User: The target is lactoylglutathione lyase from Pseudomonadota: MNTEITSSNTPHAILYTMVRVKDLDRSLRFYCDALGMQEMRRETFADAKFTLVFVGYANSSALIELTYNWGDNSYSHGTGYGHIALEVQNIQQVCNHLSEFGIKIVRAPGPMKMAPDETAEREIIAFIEDPDGYKIELIQAP

The starting antibody Fv, numbered sequentially along each chain, is: VH: QVQLVQSGAEVKKPGSSVKVSCKASGGSFSDYPIHWVRQAPGQGLEWIGRIQPLFDLLNYNQKFKGRATITADKSTSTAYMELSSLRSEDTAVYYCARVVPLRQYVRYYWGQGTLVTVSS VL: QIQLTQSPSSLSASVGDRVTITCSASSSIVNVYWYQQKPGKAPKAWIYYTNNLESGVPSRFSGSGSGTDYTLTISSLQPEDFATYYCQQIENNDLTFGGGTKVEIK

Backbone model:
């Protein structure tokens, strides 16, 4: 059944999260070639000198916007940025594949050290780093 | 199709260094890692380290850290491995290997090997 | 660092024999890779992701295993199969090889 959108005083969806990237081709090799995402949309604004590329998985509406401002740029992430989380079926198998690509594994796959209570099952997570230093959490599907 | 061609055999004295080259033919040199592996006579395979030029990643086997230096030159599609403070036990065939991981399979391409002989 | 122990280190076998080579990991891993090497030649990729044969590898070869225990099996040994076989793993950017298993003519 499709989602029914009604008139409302509030927004109804998160469309994407944006990150700025220093090298668009490098980022596309990371997100598409290594992580298996697809380029869903590309918008080039030549007069304003930037390019937007939206990547994601075919079975999900959630996207990442890769914003490339043309030329040499440097960015800081600040202290308040966290990470984007991706779901994986077999986290160790995915991390082995990413290791074959030469992607930095910041935290090896394993259970979280904390649980919400003594009886809760711990999520199995890992952290990787994209080419611009953005942390990405991998979470094994239940 | 990717081919890896290594520099020729070398004879070195103890205490010196050697720099082995590995030239990749075909495109995509910087997209995938290059590994360095050695094999002493009658011995098994030993991983030295690898470079991933696209993501600026370098990893070394702890055994070789401080003596091995792996670099890449994207303009000539050539990877290098330099080993310093050579000893007789560093006599080996040195291989480069390119790993191309895809979604459903992985392909490995090996260079022909470079014999390095360390003798007085 | 994950250690891979191959067993046996060498074996002698006749054409037609069934041969099994083991690779044991010091902690649980997800996949191994297998290489065949003939004297004087570079290693050749043989099996990837534990049980997938590389292009051109004969169907008499198979791989299996999970956790800490992995095997390479040759169902009916042929003259061209006399070689040294290595297992390899790469987890979290840490690559290791097994010590090799030399398969020789009896």
């Amino acid at each position: 059944m499709n989602t029914e959108i009604t008139s409302s005083n509030t927004p109804h969806a998160i469309l994407y999260t944006m990150v700025r990237v220093k090298d668009l081709d490098r980022s596309l090799r990371f997100y598409c070639d290594a992580l298996g995402m697809q380029e869903m949309r590309r918008e080039t604004f030549a007069d304003a000198k930037f390019t937007l590329v939206f990547v994601g998985y075919a079975n999900s509406s959630a996207l990442i916007e890769l914003t490339y401002n043309w030329g040499d740029n440097s960015y800081s992430h600040g202290t308040g940025y966290g990470h984007i989380a991706l779901e994986v079926q077999n986290i160790q198998q995915v991390c082995n594949h990413l290791s074959e690509f030469g992607i930095k594994i910041v935290r090896a796959p394993g259970p979280m050290k904390m649980a919400p209570d003594e009886t809760a099952e711990r999520e199995i997570i890992a952290f990787i780093e994209d080419p611009d230093g953005y942390k990405i959490e991998l979470i094994q599907a239940p | 199709q990717v081919q890896l061609v290594q520099s020729g055999a070398e004879v070195k004295k103890p205490g010196s260094s050697v720099k082995v080259s590995c030239k990749a033919s075909g495109g995509s040199f910087s997209d995938y890692p290059i590994h360095w592996v050695r094999q002493a006579p009658g011995q098994g395979l030993e991983w030295i380290g690898r470079i991933q030029p696209l993501f600026d990643l370098l990893n070394y086997n702890q055994k070789f850290k401080g003596r091995a230096t792996i670099t890449a030159d994207k303009s000539t599609s050539t990877a290098y491995m330099e080993l310093s403070s050579l000893r007789s036990e560093d006599t080996a065939v040195y291989y480069c290997a390119r790993v191309v991981p895809l979604r459903q399979y992985v392909r490995y391409y090996w260079g022909q090997g470079t014999l390095v002989t360390v003798s007085s | 660092q994950i250690q891979l122990t191959q067993s046996p280190s060498s074996l002698s076998a006749s054409v037609g024999d069934r041969v099994t080579i083991t690779c044991s990991a010091s902690s649980s891993i997800v996949n191994v890779y297998w290489y065949q090497q003939k004297p004087g030649k570079a290693p050749k990729a043989w099996i990837y992701y534990t049980n997938n044969l590389e292009s051109g590898v004969p169907s008499r070869f198979s791989g299996s295993g999970s956790g800490t225990d992995y095997t390479l099996t040759i169902s009916s040994l042929q003259p061209e199969d006399f070689a040294t076989y290595y297992c390899q793993q790469i987890e979290n950017n840490d690559l290791t090889f097994g010590g090799g298993t030399k398969v020789e003519i009896k």

Model: All structures and binding effects described here are computed predictions rather than measurements.

User: What does light N92S do?

Model: Light Asn92, in CDR-L3, rests against target Ala108 and hydrogen-bonds through its backbone to target Ser99. The variant is a poorer predicted binder, so the start remains the incumbent. It cannot be placed reliably on the target, leaving the cause unclear.

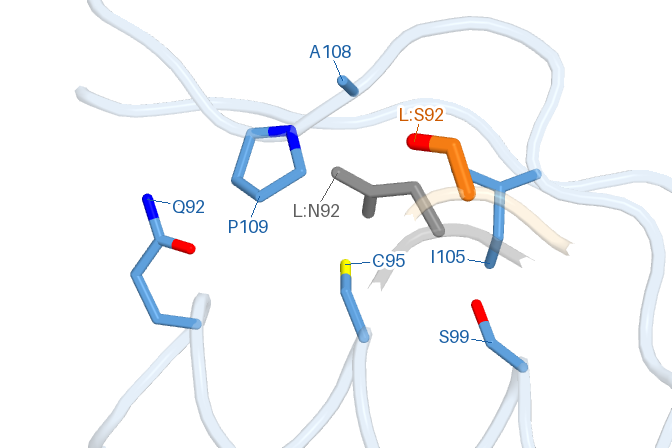
Light N92S, with the old side chain gray, the new one orange, and target residues including Ser99 and Ala108 blue. Throughout, dashed lines are the polar contacts of just the one model drawn; the description keeps to bonds found in a majority of the models.

User: What about heavy L102T with light N92Y?

Model: Heavy Leu102, in CDR-H3, only grazes target His97, while light Asn92 meets target Ser99 and Ala108. The pair is expected to enhance affinity and is carried forward. Heavy Thr102 makes a backbone hydrogen bond to target His97. Light Tyr92 keeps its backbone bond and spreads across target Cys95, Asn96, Ile105, Ala108 and Pro109. The ring's coverage may outweigh contacts lost elsewhere, though this variant cannot separate the two changes.

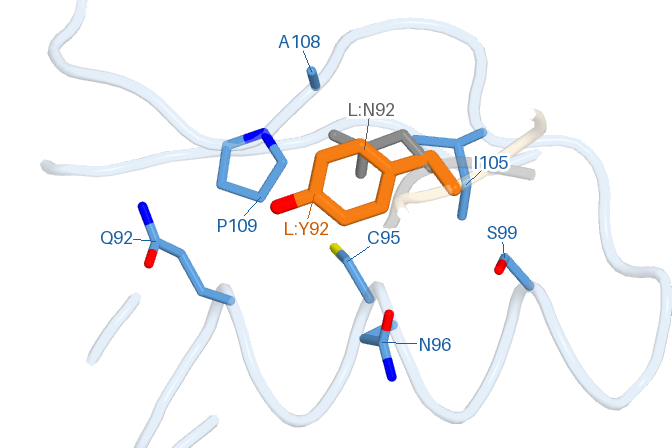
Light N92Y beside target Cys95, Asn96, Ile105, Ala108 and Pro109.

User: And heavy Q52M?

Model: Heavy Gln52, in CDR-H2, hydrogen-bonds to the target's Phe101 backbone and touches its Gly102. Methionine is predicted to stabilize the complex and joins the incumbent. It keeps only the glycine contact. Heavy Arg103 gains a bond to the target Met37 backbone, while heavy Asp31 trades its salt bridge with target Arg29 for a backbone hydrogen bond. A flexible, nonpolar side chain may fit better against the glycine.

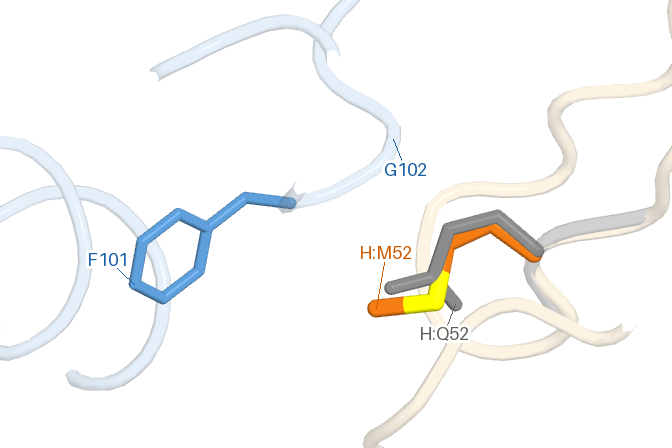
Heavy Q52M with target Phe101 and Gly102.

User: How does heavy V106H fare?

Model: Heavy Val106, in CDR-H3, leans on target Glu100. The variant is a far poorer predicted binder. Histidine hydrogen-bonds to target His97 and Glu100, but heavy Thr102 and Arg103 lose their bonds to target His97 and Met37, and heavy Tyr108 loses its packing. The larger ring probably displaces its neighbours.

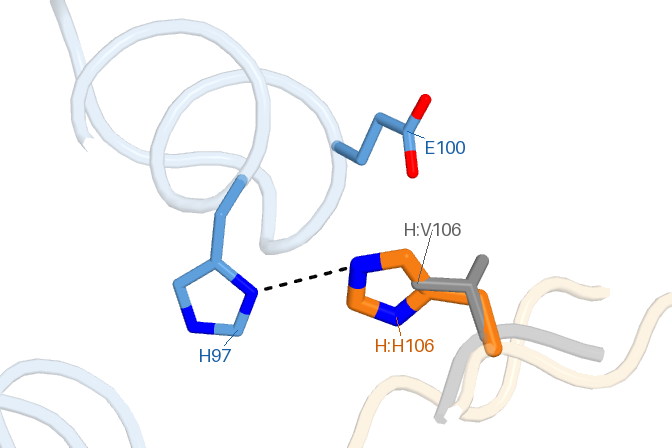
Heavy V106H near target His97 and Glu100.

User: What if heavy V106D comes with heavy Y108K?

Model: Both original residues touch target Glu100, and heavy Tyr108 also hydrogen-bonds to it. Together the changes are expected to reduce affinity sharply. No dependable binding arrangement emerges. Placing an acid beside the glutamate could be responsible, as could removing the tyrosine.

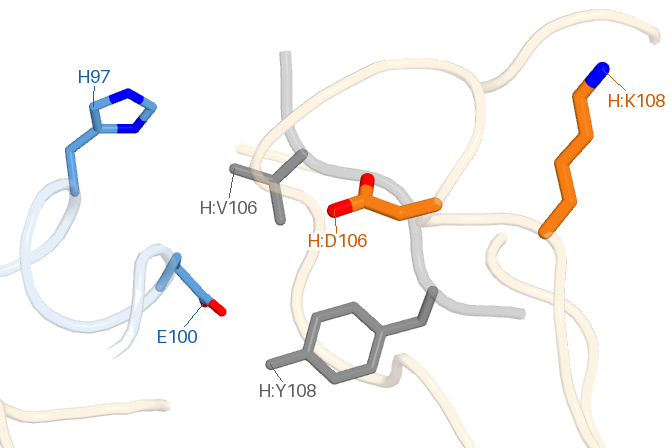
Heavy V106D and Y108K, laid onto the earlier design's pose, with target His97 and Glu100.

User: What happens on reverting with light Y92N?

Model: Light Tyr92 covers the target patch around Cys95, Ile105 and Pro109. The reversion is predicted to destabilize the complex, so tyrosine stays. Asparagine only brushes the surface, and although light Glu91 and Asn93 gain hydrogen bonds, light Ile90 loses one to target Asn96. The ring's packing appears useful in this background.

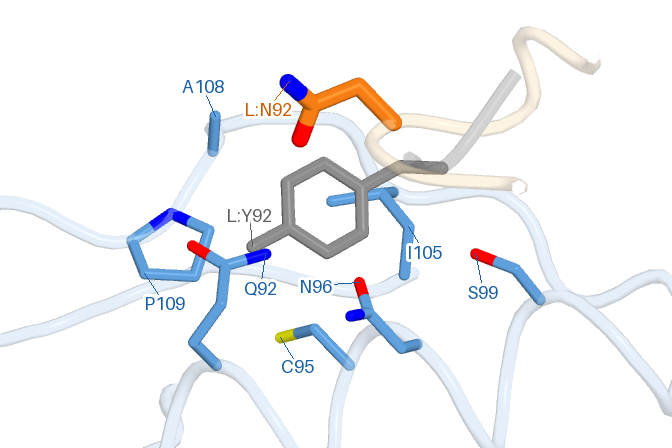
Light Y92N among target Cys95, Ser99, Ile105 and Pro109.

User: And next door, light N93W?

Model: Light Asn93 makes only glancing contact with target Ile105. Tryptophan gives a much poorer predicted binder. Its position on the target is uncertain, so crowding by the bulky ring is only a guess.

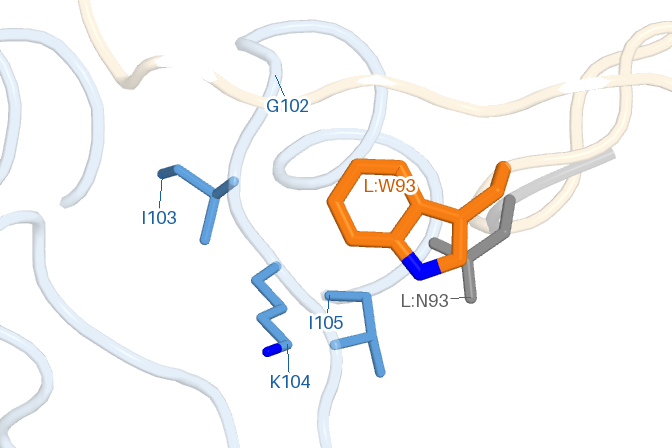
Light N93W beside target Gly102 through Ile105.

User: How about heavy D31N plus light Y49V?

Model: Heavy Asp31, in CDR-H1, lies against target Arg29 and bonds to it through its own backbone. Light Tyr49, in CDR-L2, touches and hydrogen-bonds to target His97. The pair is predicted to destabilize the complex severely. The new contacts cannot be established, and the cause could be the lost charge, the lost aromatic side chain or both.

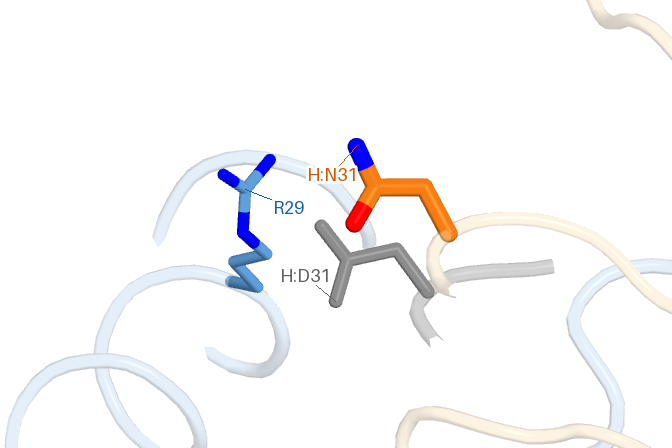
Heavy D31N with target Arg29.

User: What does heavy V106A do?

Model: Heavy Val106 still sits against target Glu100. Alanine is expected to enhance affinity, making this variant the incumbent. It preserves that contact, while heavy Arg103 gains a backbone bond to target His97 and light Val30 reaches target Gln93, though light Tyr49 loses some packing. Considering histidine's result, a small side chain probably lets the loop settle.

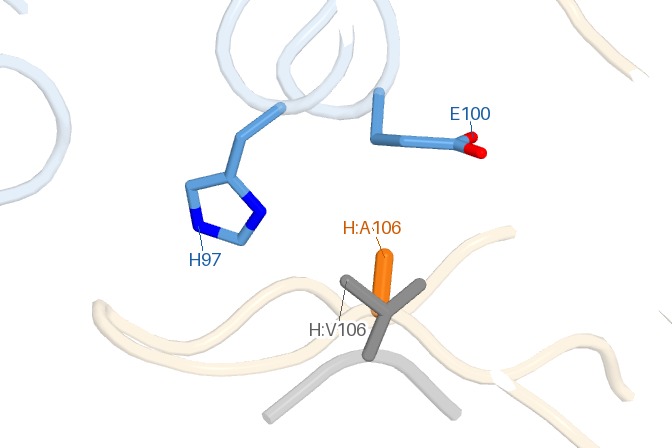
Heavy V106A near target His97 and Glu100.

User: And heavy Y108F?

Model: Heavy Tyr108 both contacts and hydrogen-bonds to target Glu100. Removing its hydroxyl is expected to reduce affinity greatly. Phenylalanine holds no lasting contact with the target, and heavy Arg103 loses its bond to target Met37. Light Tyr49 picks up the glutamate, but apparently cannot replace the missing anchor.

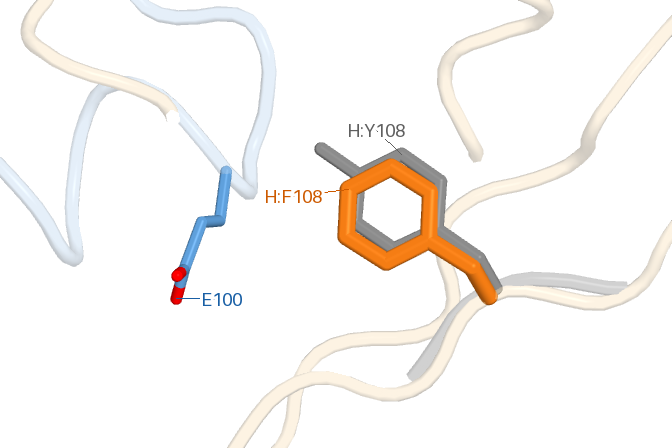
Heavy Y108F with target Glu100.

User: What does light Y92N do in the current incumbent?

Model: Light Tyr92 covers the same patch as before. This time predicted affinity is essentially unchanged, and tyrosine is retained. Asparagine loses the packing but keeps the backbone bond to target Ser99, which light Asn93 now also engages. That may compensate, suggesting the ring's value depends on its surroundings.

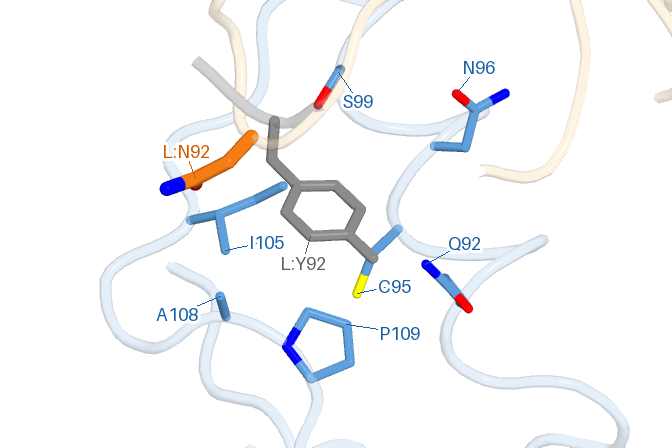
Light Y92N beside target Asn96, Ser99, Ile105 and Ala108.

User: How does heavy Y105R compare?

Model: Heavy Tyr105, in CDR-H3, scarcely reaches target His97. The variant is a far poorer predicted binder. Arginine finds no consistent partner, and heavy Arg50, Phe55 and Leu57 lose contacts despite gains elsewhere. The tyrosine may support the loop's shape, since its direct contact does not explain so large an effect.

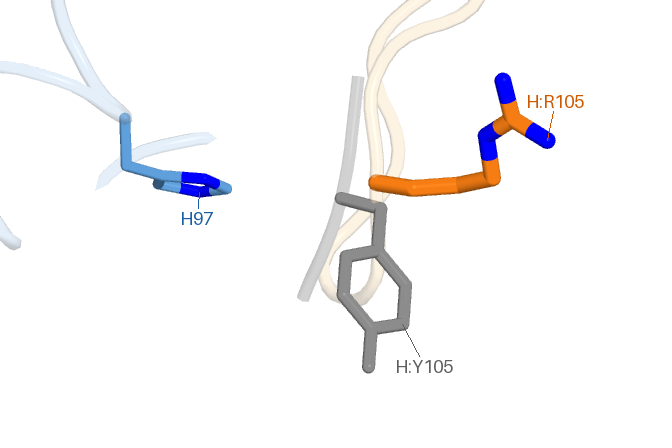
Heavy Y105R near target His97.

User: What about heavy P101S?

Model: Heavy Pro101, in CDR-H3, rests on target Glu100 and Phe101. Predicted binding stays about level, and the incumbent keeps proline. Serine touches only the phenylalanine, so the proline ring seems dispensable.

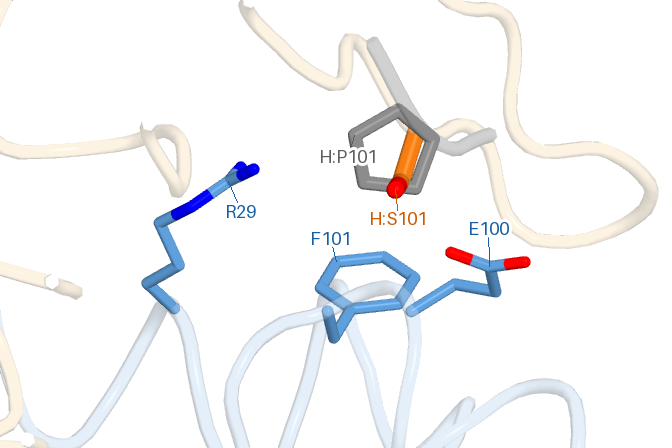
Heavy P101S with target Arg29, Glu100 and Phe101.

User: And heavy L57I with heavy T102L?

Model: Heavy Leu57, in CDR-H2, touches target Gly102 and Lys104, while the heavy Thr102 backbone bonds to target His97. The combination is predicted to destabilize the complex. That bond survives, but isoleucine loses the glycine contact, and heavy Arg103 lets go of target Cys32, Gly36 and Met37. Threonine may help position the neighbouring arginine, though either change could be responsible.

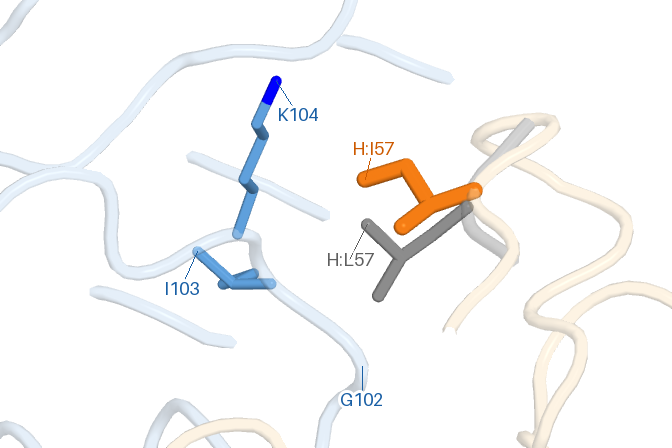
Heavy L57I beside target Gly102, Ile103 and Lys104.

User: What does heavy L57T do?

Model: Heavy Leu57 again starts against target Gly102 and Lys104. The variant is a better predicted binder and becomes the incumbent. Threonine exchanges that packing for a hydrogen bond to the target Gly102 backbone, and light Ser28 gains a backbone bond to target Gln92. A short polar side chain plausibly suits this exposed loop backbone.

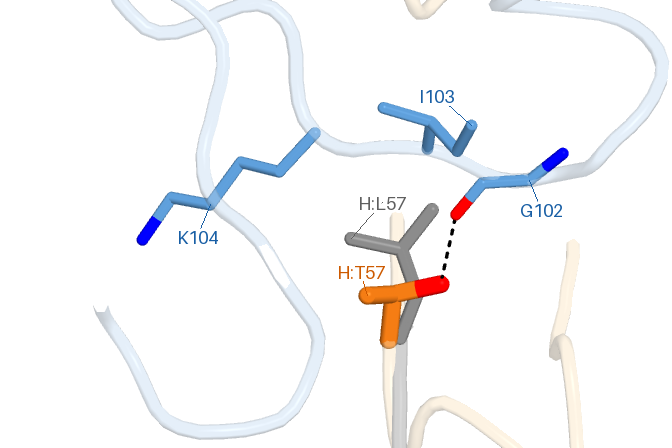
Heavy L57T beside target Gly102, Ile103 and Lys104.

User: Which design ranks highest overall?

Model: It carries heavy Q52M, L57T, L102T and V106A with light N92Y, and is a far better predicted binder than the start: VH: QVQLVQSGAEVKKPGSSVKVSCKASGGSFSDYPIHWVRQAPGQGLEWIGRIMPLFDTLNYNQKFKGRATITADKSTSTAYMELSSLRSEDTAVYYCARVVPTRQYARYYWGQGTLVTVSS VL: QIQLTQSPSSLSASVGDRVTITCSASSSIVNVYWYQQKPGKAPKAWIYYTNNLESGVPSRFSGSGSGTDYTLTISSLQPEDFATYYCQQIEYNDLTFGGGTKVEIK

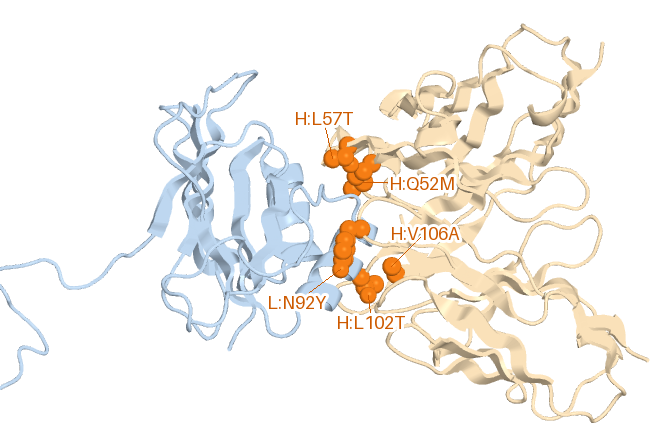
The whole final complex, with the target pale blue, the binder pale orange and side chains differing from the start as orange spheres.

User: What does this target want from a binder?

Model: The predictions favor hydrogen-bond donors around the target helix bearing His97 and Glu100, especially heavy Tyr108, accompanied by light Tyr33 and Tyr49. Nearby, they favor a small residue at heavy 106 and keeping heavy Tyr105, with heavy Thr102 and Arg103 supplying backbone bonds.

Around target Gly102, they favor nonpolar methionine at heavy 52 and a short hydroxyl side chain at heavy 57. Heavy Phe55 covers target Phe30, Ile103 and Pro131, though no variant tests it. Tyrosine at light 92 adds broad packing, with a benefit that depends on context.

They disfavor bulk at heavy 106 or light 93, serine at light 92, arginine at heavy 105 and losing the hydroxyl at heavy 108. Extra contacts at one position may not pay if its neighbours lose theirs.